The starting design is a 65-residue helical minibinder, set against a ribosomal protein S18-alanine N-acetyltransferase from Eubacterium. Every structure and binding outcome here is a computer prediction, with no laboratory measurement behind it.

Target sequence: MPENNMKIIIREMQPEDVSAVAALEAECFSEPWSEQAFLDALKQSEAMMMVAVGRGNNQMGYCGIYLSADEGEITNVAVRPDYRKQGIADAILTAVFSEAQKRGARTIYLEVRESNVPAQKLYEKHGFVSCGIRKNFYRKPTENAIVMSCDLTRRINE

Starting binder sequence: MDKLQKRFYRFSKKKVEHRVKDPEKQKEALKLAEEKVKEMFEEQLHFGYAFKQFLLRLEKEGLIN

Here is the predicted structure of the unmutated complex.
Amino acid sequence: MPENNMKIIIREMQPEDVSAVAALEAECFSEPWSEQAFLDALKQSEAMMMVAVGRGNNQMGYCGIYLSADEGEITNVAVRPDYRKQGIADAILTAVFSEAQKRGARTIYLEVRESNVPAQKLYEKHGFVSCGIRKNFYRKPTENAIVMSCDLTRRINE
Amino acid sequence: MDKLQKRFYRFSKKKVEHRVKDPEKQKEALKLAEEKVKEMFEEQLHFGYAFKQFLLRLEKEGLIN
């Protein structure tokens, strides 16, 4: 039998990853970032963009975050549908939090659709709690966003 | 200003103070931060996307490198 040699690498996004990232973004979000928006973010020292890749540099997911002082704001988290429920989002978030913490972040925030219970559960697993609502924030369809925050100092001790 | 608007402004102000040392340029950059807070909430922009646009605007205006 062939050995199951699944290997997942979490690394910083490079310009050559952007086409695949933008394609995944367009599949996952109703108002996706363009390729140029990702390229712009890669030039900004405030942005930290991570990808999960497998064999042959096959993109599986990505996460972006902006950092300022002791705070971070996740821009996007996406995993290809074919790779969901295999711990890839968990691995990406763990890597992003570890690196953000090294860079001085103490609190990370994000916004998520109120109806996206699976994503909310994932974030809760990683220490996020609801801390606000942006009414009618999302379009297509119109929907509230739940604002969630994670205290990275508690995450270390727990 | 509500809690989220204050957070975006704080996020932006801290970065301006770090990146922009010339007092006159800093004043102009903070004015642009105030304008982006308003735009972000009036146009329902995602926090991270709004911040990316803000940084690009500062670069275009010659306020950061």

The binder's first helix lies against the target's strands and neighboring loops, where binder Arg7, Arg10 and Arg19 form salt bridges with target Glu73, Glu71 and Glu46, respectively. Its third helix reaches target Trp33, Asp40 and Tyr66, and the loop before that helix meets target Arg134, Asn136 and Phe137. Each trial swaps one or more binder residues in the running best, initially this design, and is compared with it.

Does swapping Tyr49 to Gln help or hurt predicted binding? It hurts. Tyr49, in the third helix, rests against target Trp33, and the variant cannot be placed on the target with confidence. Glutamine probably lacks the broad, flat surface that lets one aromatic ring settle against another.

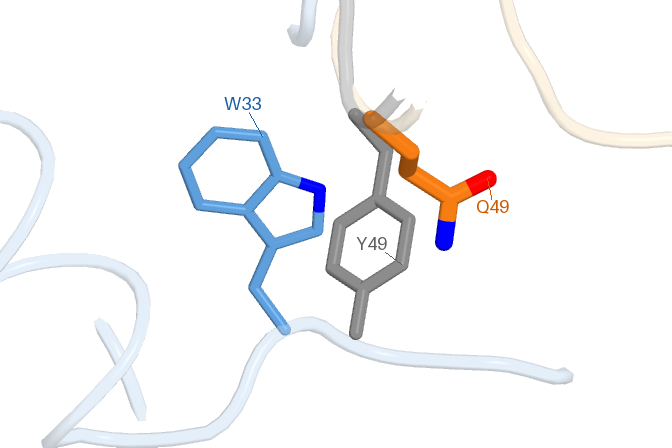
Tyr49 to Gln near target Trp33, overlaid on the earlier pose, with the old side chain gray, the new one orange and target residues blue. Only one of the repeated predictions is pictured each time, with dashes for its possible hydrogen bonds; only those that persist from model to model count as bonds in the text.

If we change Leu55 to Gln, do we lose predicted affinity? Yes, it falls. This third-helix leucine nestles against target Gln44, Glu46 and Tyr66, whereas the variant's position is uncertain. Even polar residues offer nonpolar carbon surfaces, which leucine likely covers better than an amide can.

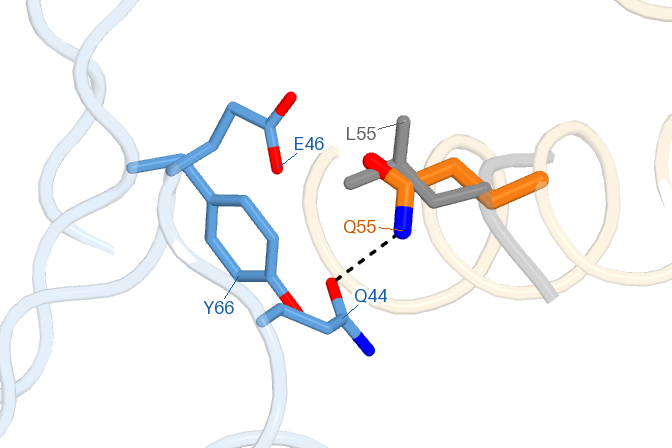
Leu55 to Gln beside target Gln44, Glu46 and Tyr66.

What is the predicted outcome of Arg7 to Met? A reduction in binding. Arg7 pairs with target Glu73 and lies along Tyr109. Methionine keeps a long chain but no charge, and no dependable pose emerges, suggesting that the salt bridge matters.

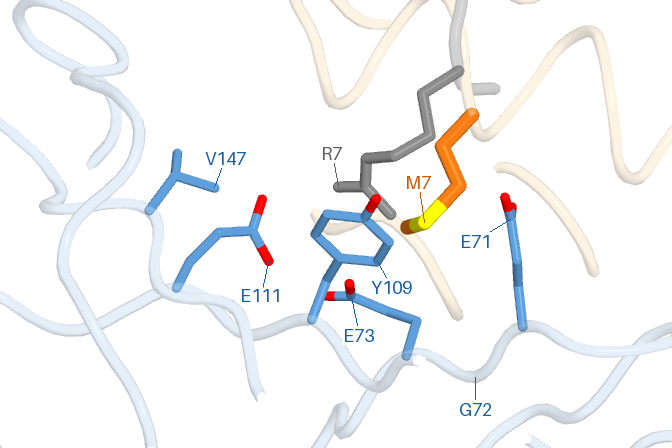
Arg7 to Met with target Glu73, Tyr109 and Glu111.

Is predicted binding increased, decreased or unchanged by Phe11 to Tyr? Decreased. In the first helix, Phe11 fits among target Tyr66, Leu67, Ser68, Glu71 and Gly72, with a backbone hydrogen bond to Ser68. The variant has no reliable placement. Tyrosine adds only a hydroxyl, so this niche may lack room or a partner for it.

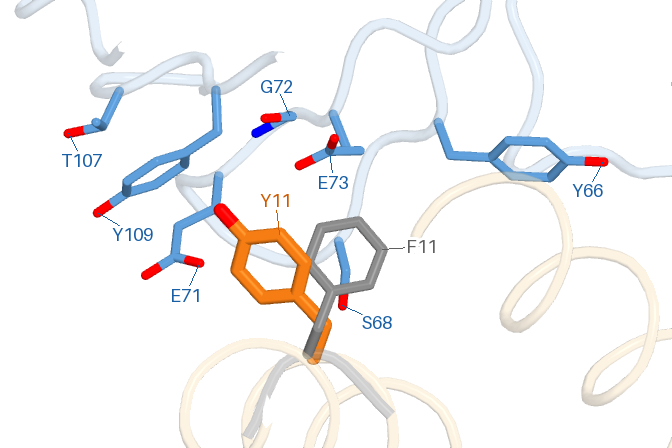
Phe11 to Tyr, overlaid on the earlier pose, among target Tyr66, Ser68, Glu71 and Gly72.

Does Lys15 to Pro hurt or help in the prediction? It helps greatly, and this becomes the running best. The first-helix lysine lies against target Glu46 and Ser68, which proline only grazes. Binder Arg7 gains contact with target Glu71, and binder Arg19 a hydrogen bond to target Gln44, while binder Lys52 loses its contacts with target Ala37 and Gln44. Proline usually disturbs helices and may reseat this one, but the contacts do not clearly explain so large a gain.

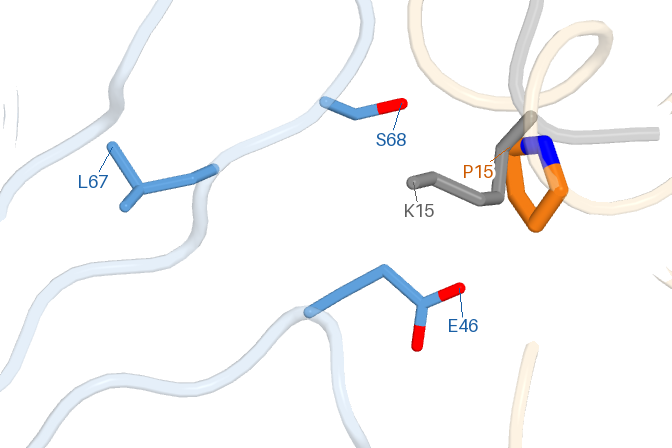
Lys15 to Pro beside target Glu46, Leu67 and Ser68.

If we make Phe51 to Leu, does predicted affinity drop? Yes, sharply. Phe51, in the third helix, presses against target Glu46 and Tyr66, and with leucine the pose becomes uncertain. Being hydrophobic is apparently not enough here, and the ring's size and shape may count too.

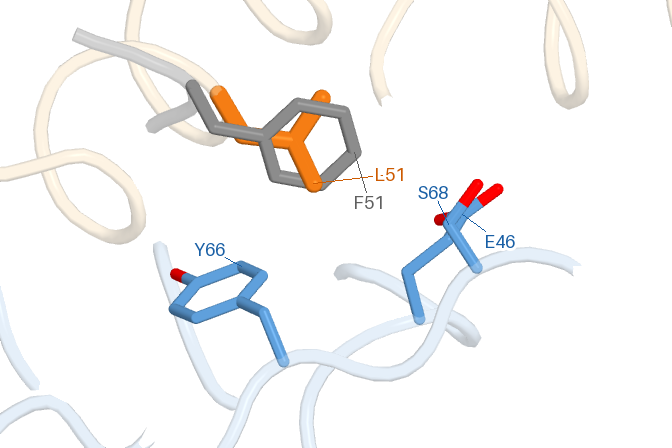
Phe51 to Leu near target Glu46, Tyr66 and Ser68.

What does Lys14 to Leu do to predicted binding? It causes a large reduction. Lys14 reaches from the first helix to target Ala69, and the variant finds no clear seat. Leucine might seem a good match for alanine, but target Asp70 and Glu71 follow immediately and plausibly favor a positive charge.

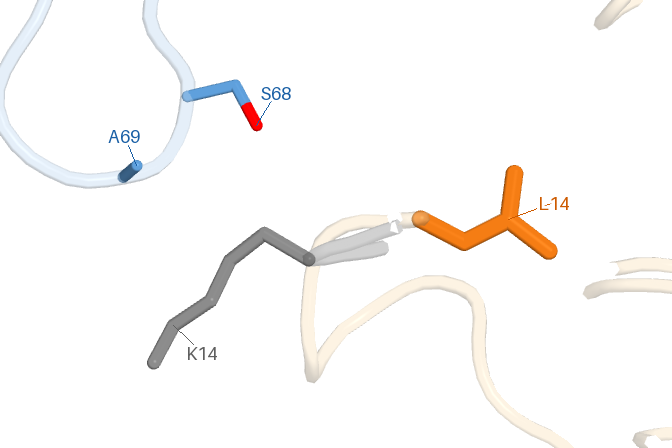
Lys14 to Leu, overlaid on the earlier pose, beside target Ser68 and Ala69.

Would you expect His46 to Ala to raise, lower or preserve computed binding? It raises it, and the swap is carried forward. In the running best, this loop histidine touches target Phe137, and alanine does the same. Next door, binder Phe47 gains a backbone hydrogen bond to target Glu111, so the smaller side chain may let the loop settle closer.

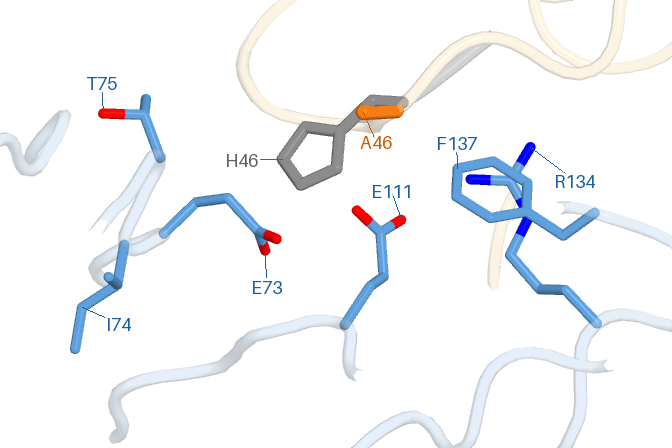
His46 to Ala near target Thr75, Glu111, Arg134 and Phe137.

Is Pro15 to Gln predicted to help or hurt? It hurts badly. Glutamine keeps proline's contact with target Glu46, hydrogen bonds to it and adds a backbone hydrogen bond to target Ser68. Binder Leu4 also reaches target Val147, and binder Lys14 pairs with target Asp70. Lost are the contact from binder Arg7 to target Glu71 and the bond from binder Phe47 to target Glu111. These exchanges do not account for the drop, a reminder that added contacts need not improve a design.

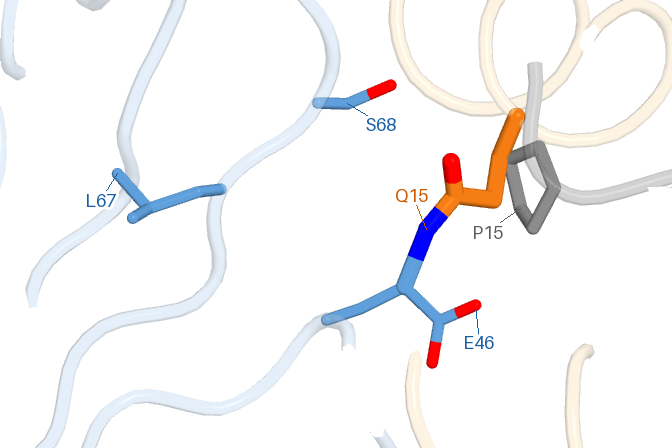
Pro15 to Gln with target Glu46, Leu67 and Ser68.

If we combine Leu4 to Tyr, Pro15 to Gln and Leu45 to Lys, do we lose predicted affinity? Yes, a great deal. Beforehand, Pro15 touches target Glu46, while first-helix Leu4 leans on target Arg134 and loop residue Leu45 makes a backbone hydrogen bond to it. Afterward, no pose is trustworthy. Lysine could be repelled by that arginine, but this trial cannot single out one swap.

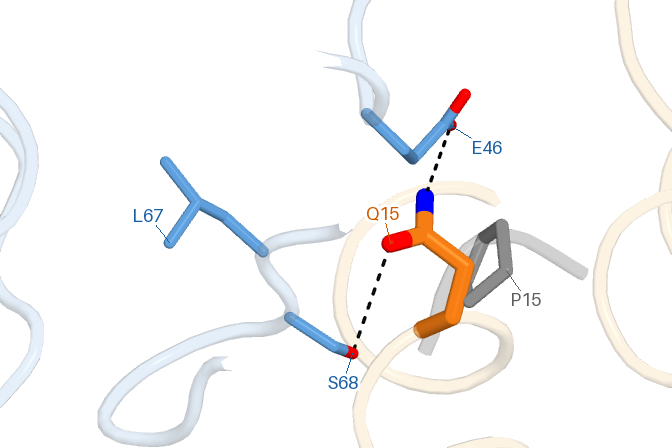
Pro15 to Gln, one of the combined swaps, near target Glu46 and Ser68.

What is the predicted result of Arg10 to Leu, Lys14 to Glu and Ile64 to Leu together? A steep loss of binding. Arg10 pairs with target Glu71, Lys14 touches target Ala69, and Ile64, near the binder's end, has no steady contact. The variant's placement is unresolved. Removing positive charge and adding negative charge beside an acidic patch is a likely cause, though the effects are not separated.

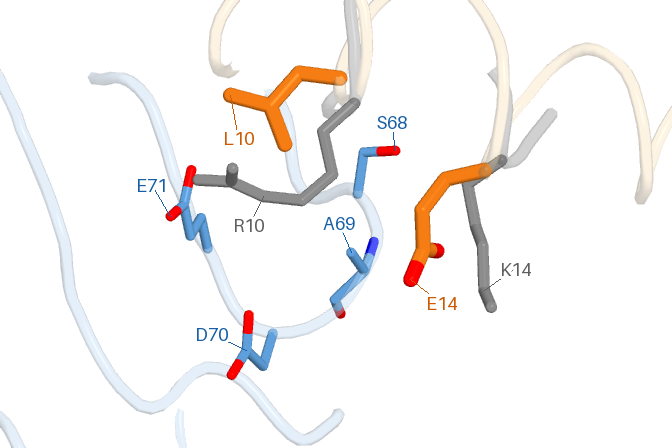
Arg10 to Leu and Lys14 to Glu, overlaid on the earlier pose, near target Ala69, Asp70 and Glu71.

Does Leu4 to Tyr by itself increase, decrease or maintain predicted binding? It decreases it greatly. Leucine sits against target Arg134, and with tyrosine the binder has no convincing pose. Aromatic rings often stack well on arginine, but this bulkier side chain may not be accommodated in the present design.

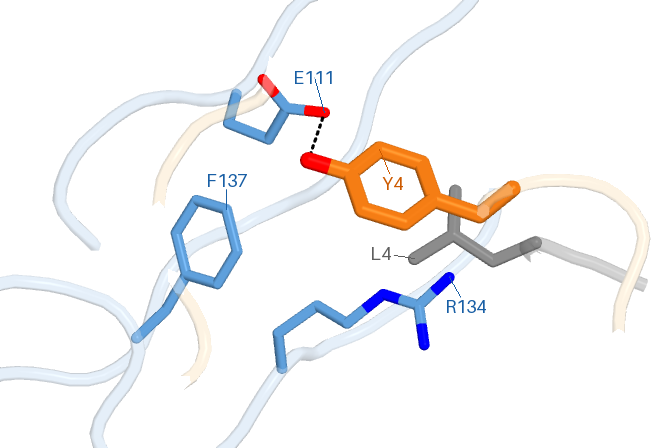
Leu4 to Tyr near target Glu111, Arg134 and Phe137.

Will Phe47 to Trp help or hurt computed binding? It hurts severely. Phe47, at the start of the third helix, lies against target Glu73 and bonds through the backbone to target Glu111. The variant cannot be positioned reliably, perhaps because the double ring is the wrong shape for this spot.

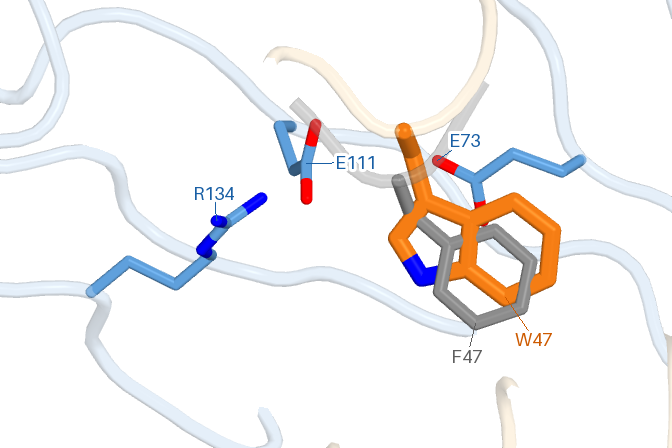
Phe47 to Trp beside target Glu73, Glu111 and Arg134.

If we make Arg10 to Asn, Lys14 to Met and Phe51 to Tyr, do we give up predicted affinity? Yes, it falls a long way, and the pose is uncertain. The original residues meet target Glu71, Ala69 and the Glu46 and Tyr66 pair, respectively. Positive charge again disappears beside the acidic patch, but the hydroxyl added at binder position 51 could also contribute.

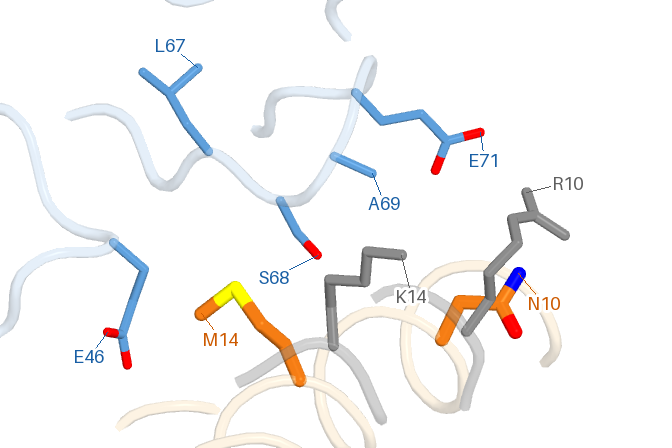
Arg10 to Asn and Lys14 to Met near target Ser68, Ala69 and Glu71.

What binding outcome is predicted for Leu4 to Tyr, Pro15 to Gln and Gln53 to Glu together? A large improvement, making this the running best. Where Leu4 touches target Arg134, tyrosine also covers Glu111 and Val147. Gln15 again adds hydrogen bonds to target Glu46 and Ser68. Binder Arg7 gains a salt bridge with target Glu111, and binder Lys14 pairs with target Asp70 and Glu71. In exchange, binder Arg7 leaves target Glu71, and the backbone-mediated bonds from binder Gln44 to target Lys135 and binder Phe47 to target Glu111 disappear.

Position 53, in the third helix, has no steady target contact before or after, so its role is unexplained. The other two swaps each lower predicted binding alone, and Glu53 is never tried alone, so the credit belongs to the combination.

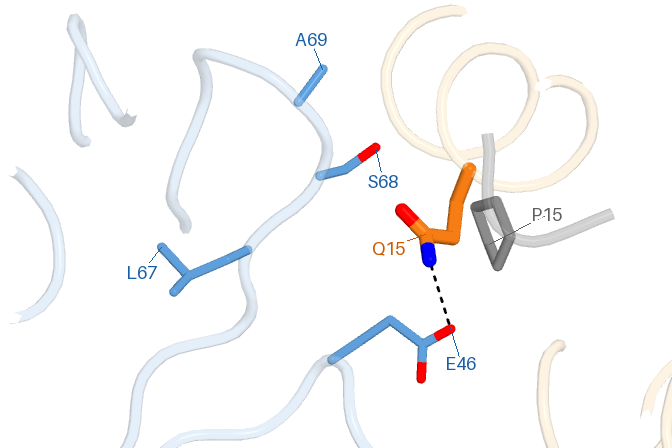
Pro15 to Gln, one of the combined swaps, beside target Glu46, Ser68 and Ala69.

Does predicted binding rise, fall or hold with Phe47 to Met? It falls steeply. Phenylalanine still rests on target Glu73, while the methionine variant has no secure placement. Since both a flexible chain and a larger ring fare poorly, this spot seems to suit phenylalanine's particular shape.

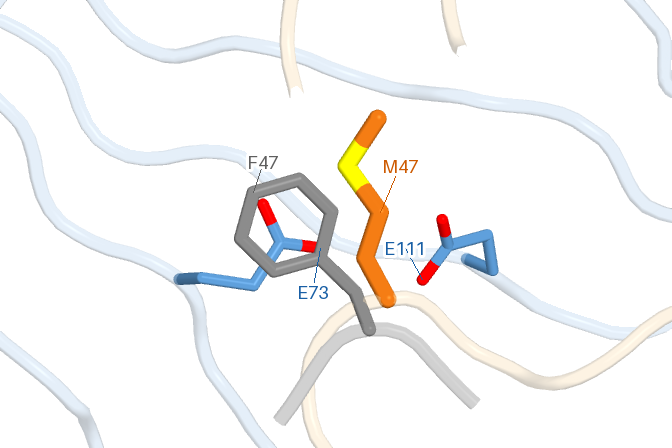
Phe47 to Met near target Glu73 and Glu111.

The best design overall carries Leu4 to Tyr, Lys15 to Gln (by way of proline), His46 to Ala and Gln53 to Glu. It has a confidently modelled interface and is predicted to bind far better than the start.

Final binder sequence: MDKYQKRFYRFSKKQVEHRVKDPEKQKEALKLAEEKVKEMFEEQLAFGYAFKEFLLRLEKEGLIN

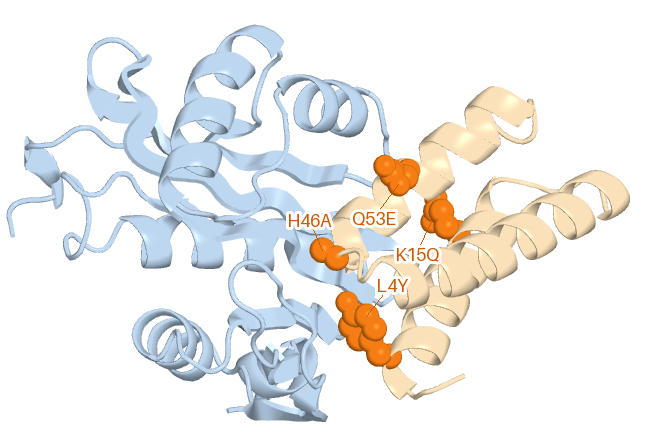
The final complex, with the target pale blue, the binder pale orange and side chains that differ from the start as orange spheres.

For this target, the predictions favor positive side chains at binder positions 7, 10 and 14, facing the target's acidic Asp70, Glu71, Glu73 and Glu111. They favor phenylalanine at binder positions 11, 47 and 51, against the surface formed by target Tyr66, Glu73 and their neighbors. Binder Tyr49 supplies a ring for target Trp33, binder Leu55 a nonpolar partner for target Tyr66, and a small alanine suits binder position 46. Binder Tyr4 and Gln15 are favored only in the combination that includes Glu53. The changes to avoid, by these predictions, are removing positive charge from the first helix's acidic-patch contacts, putting glutamine at position 49 or 55, and altering the three phenylalanines, even conservatively.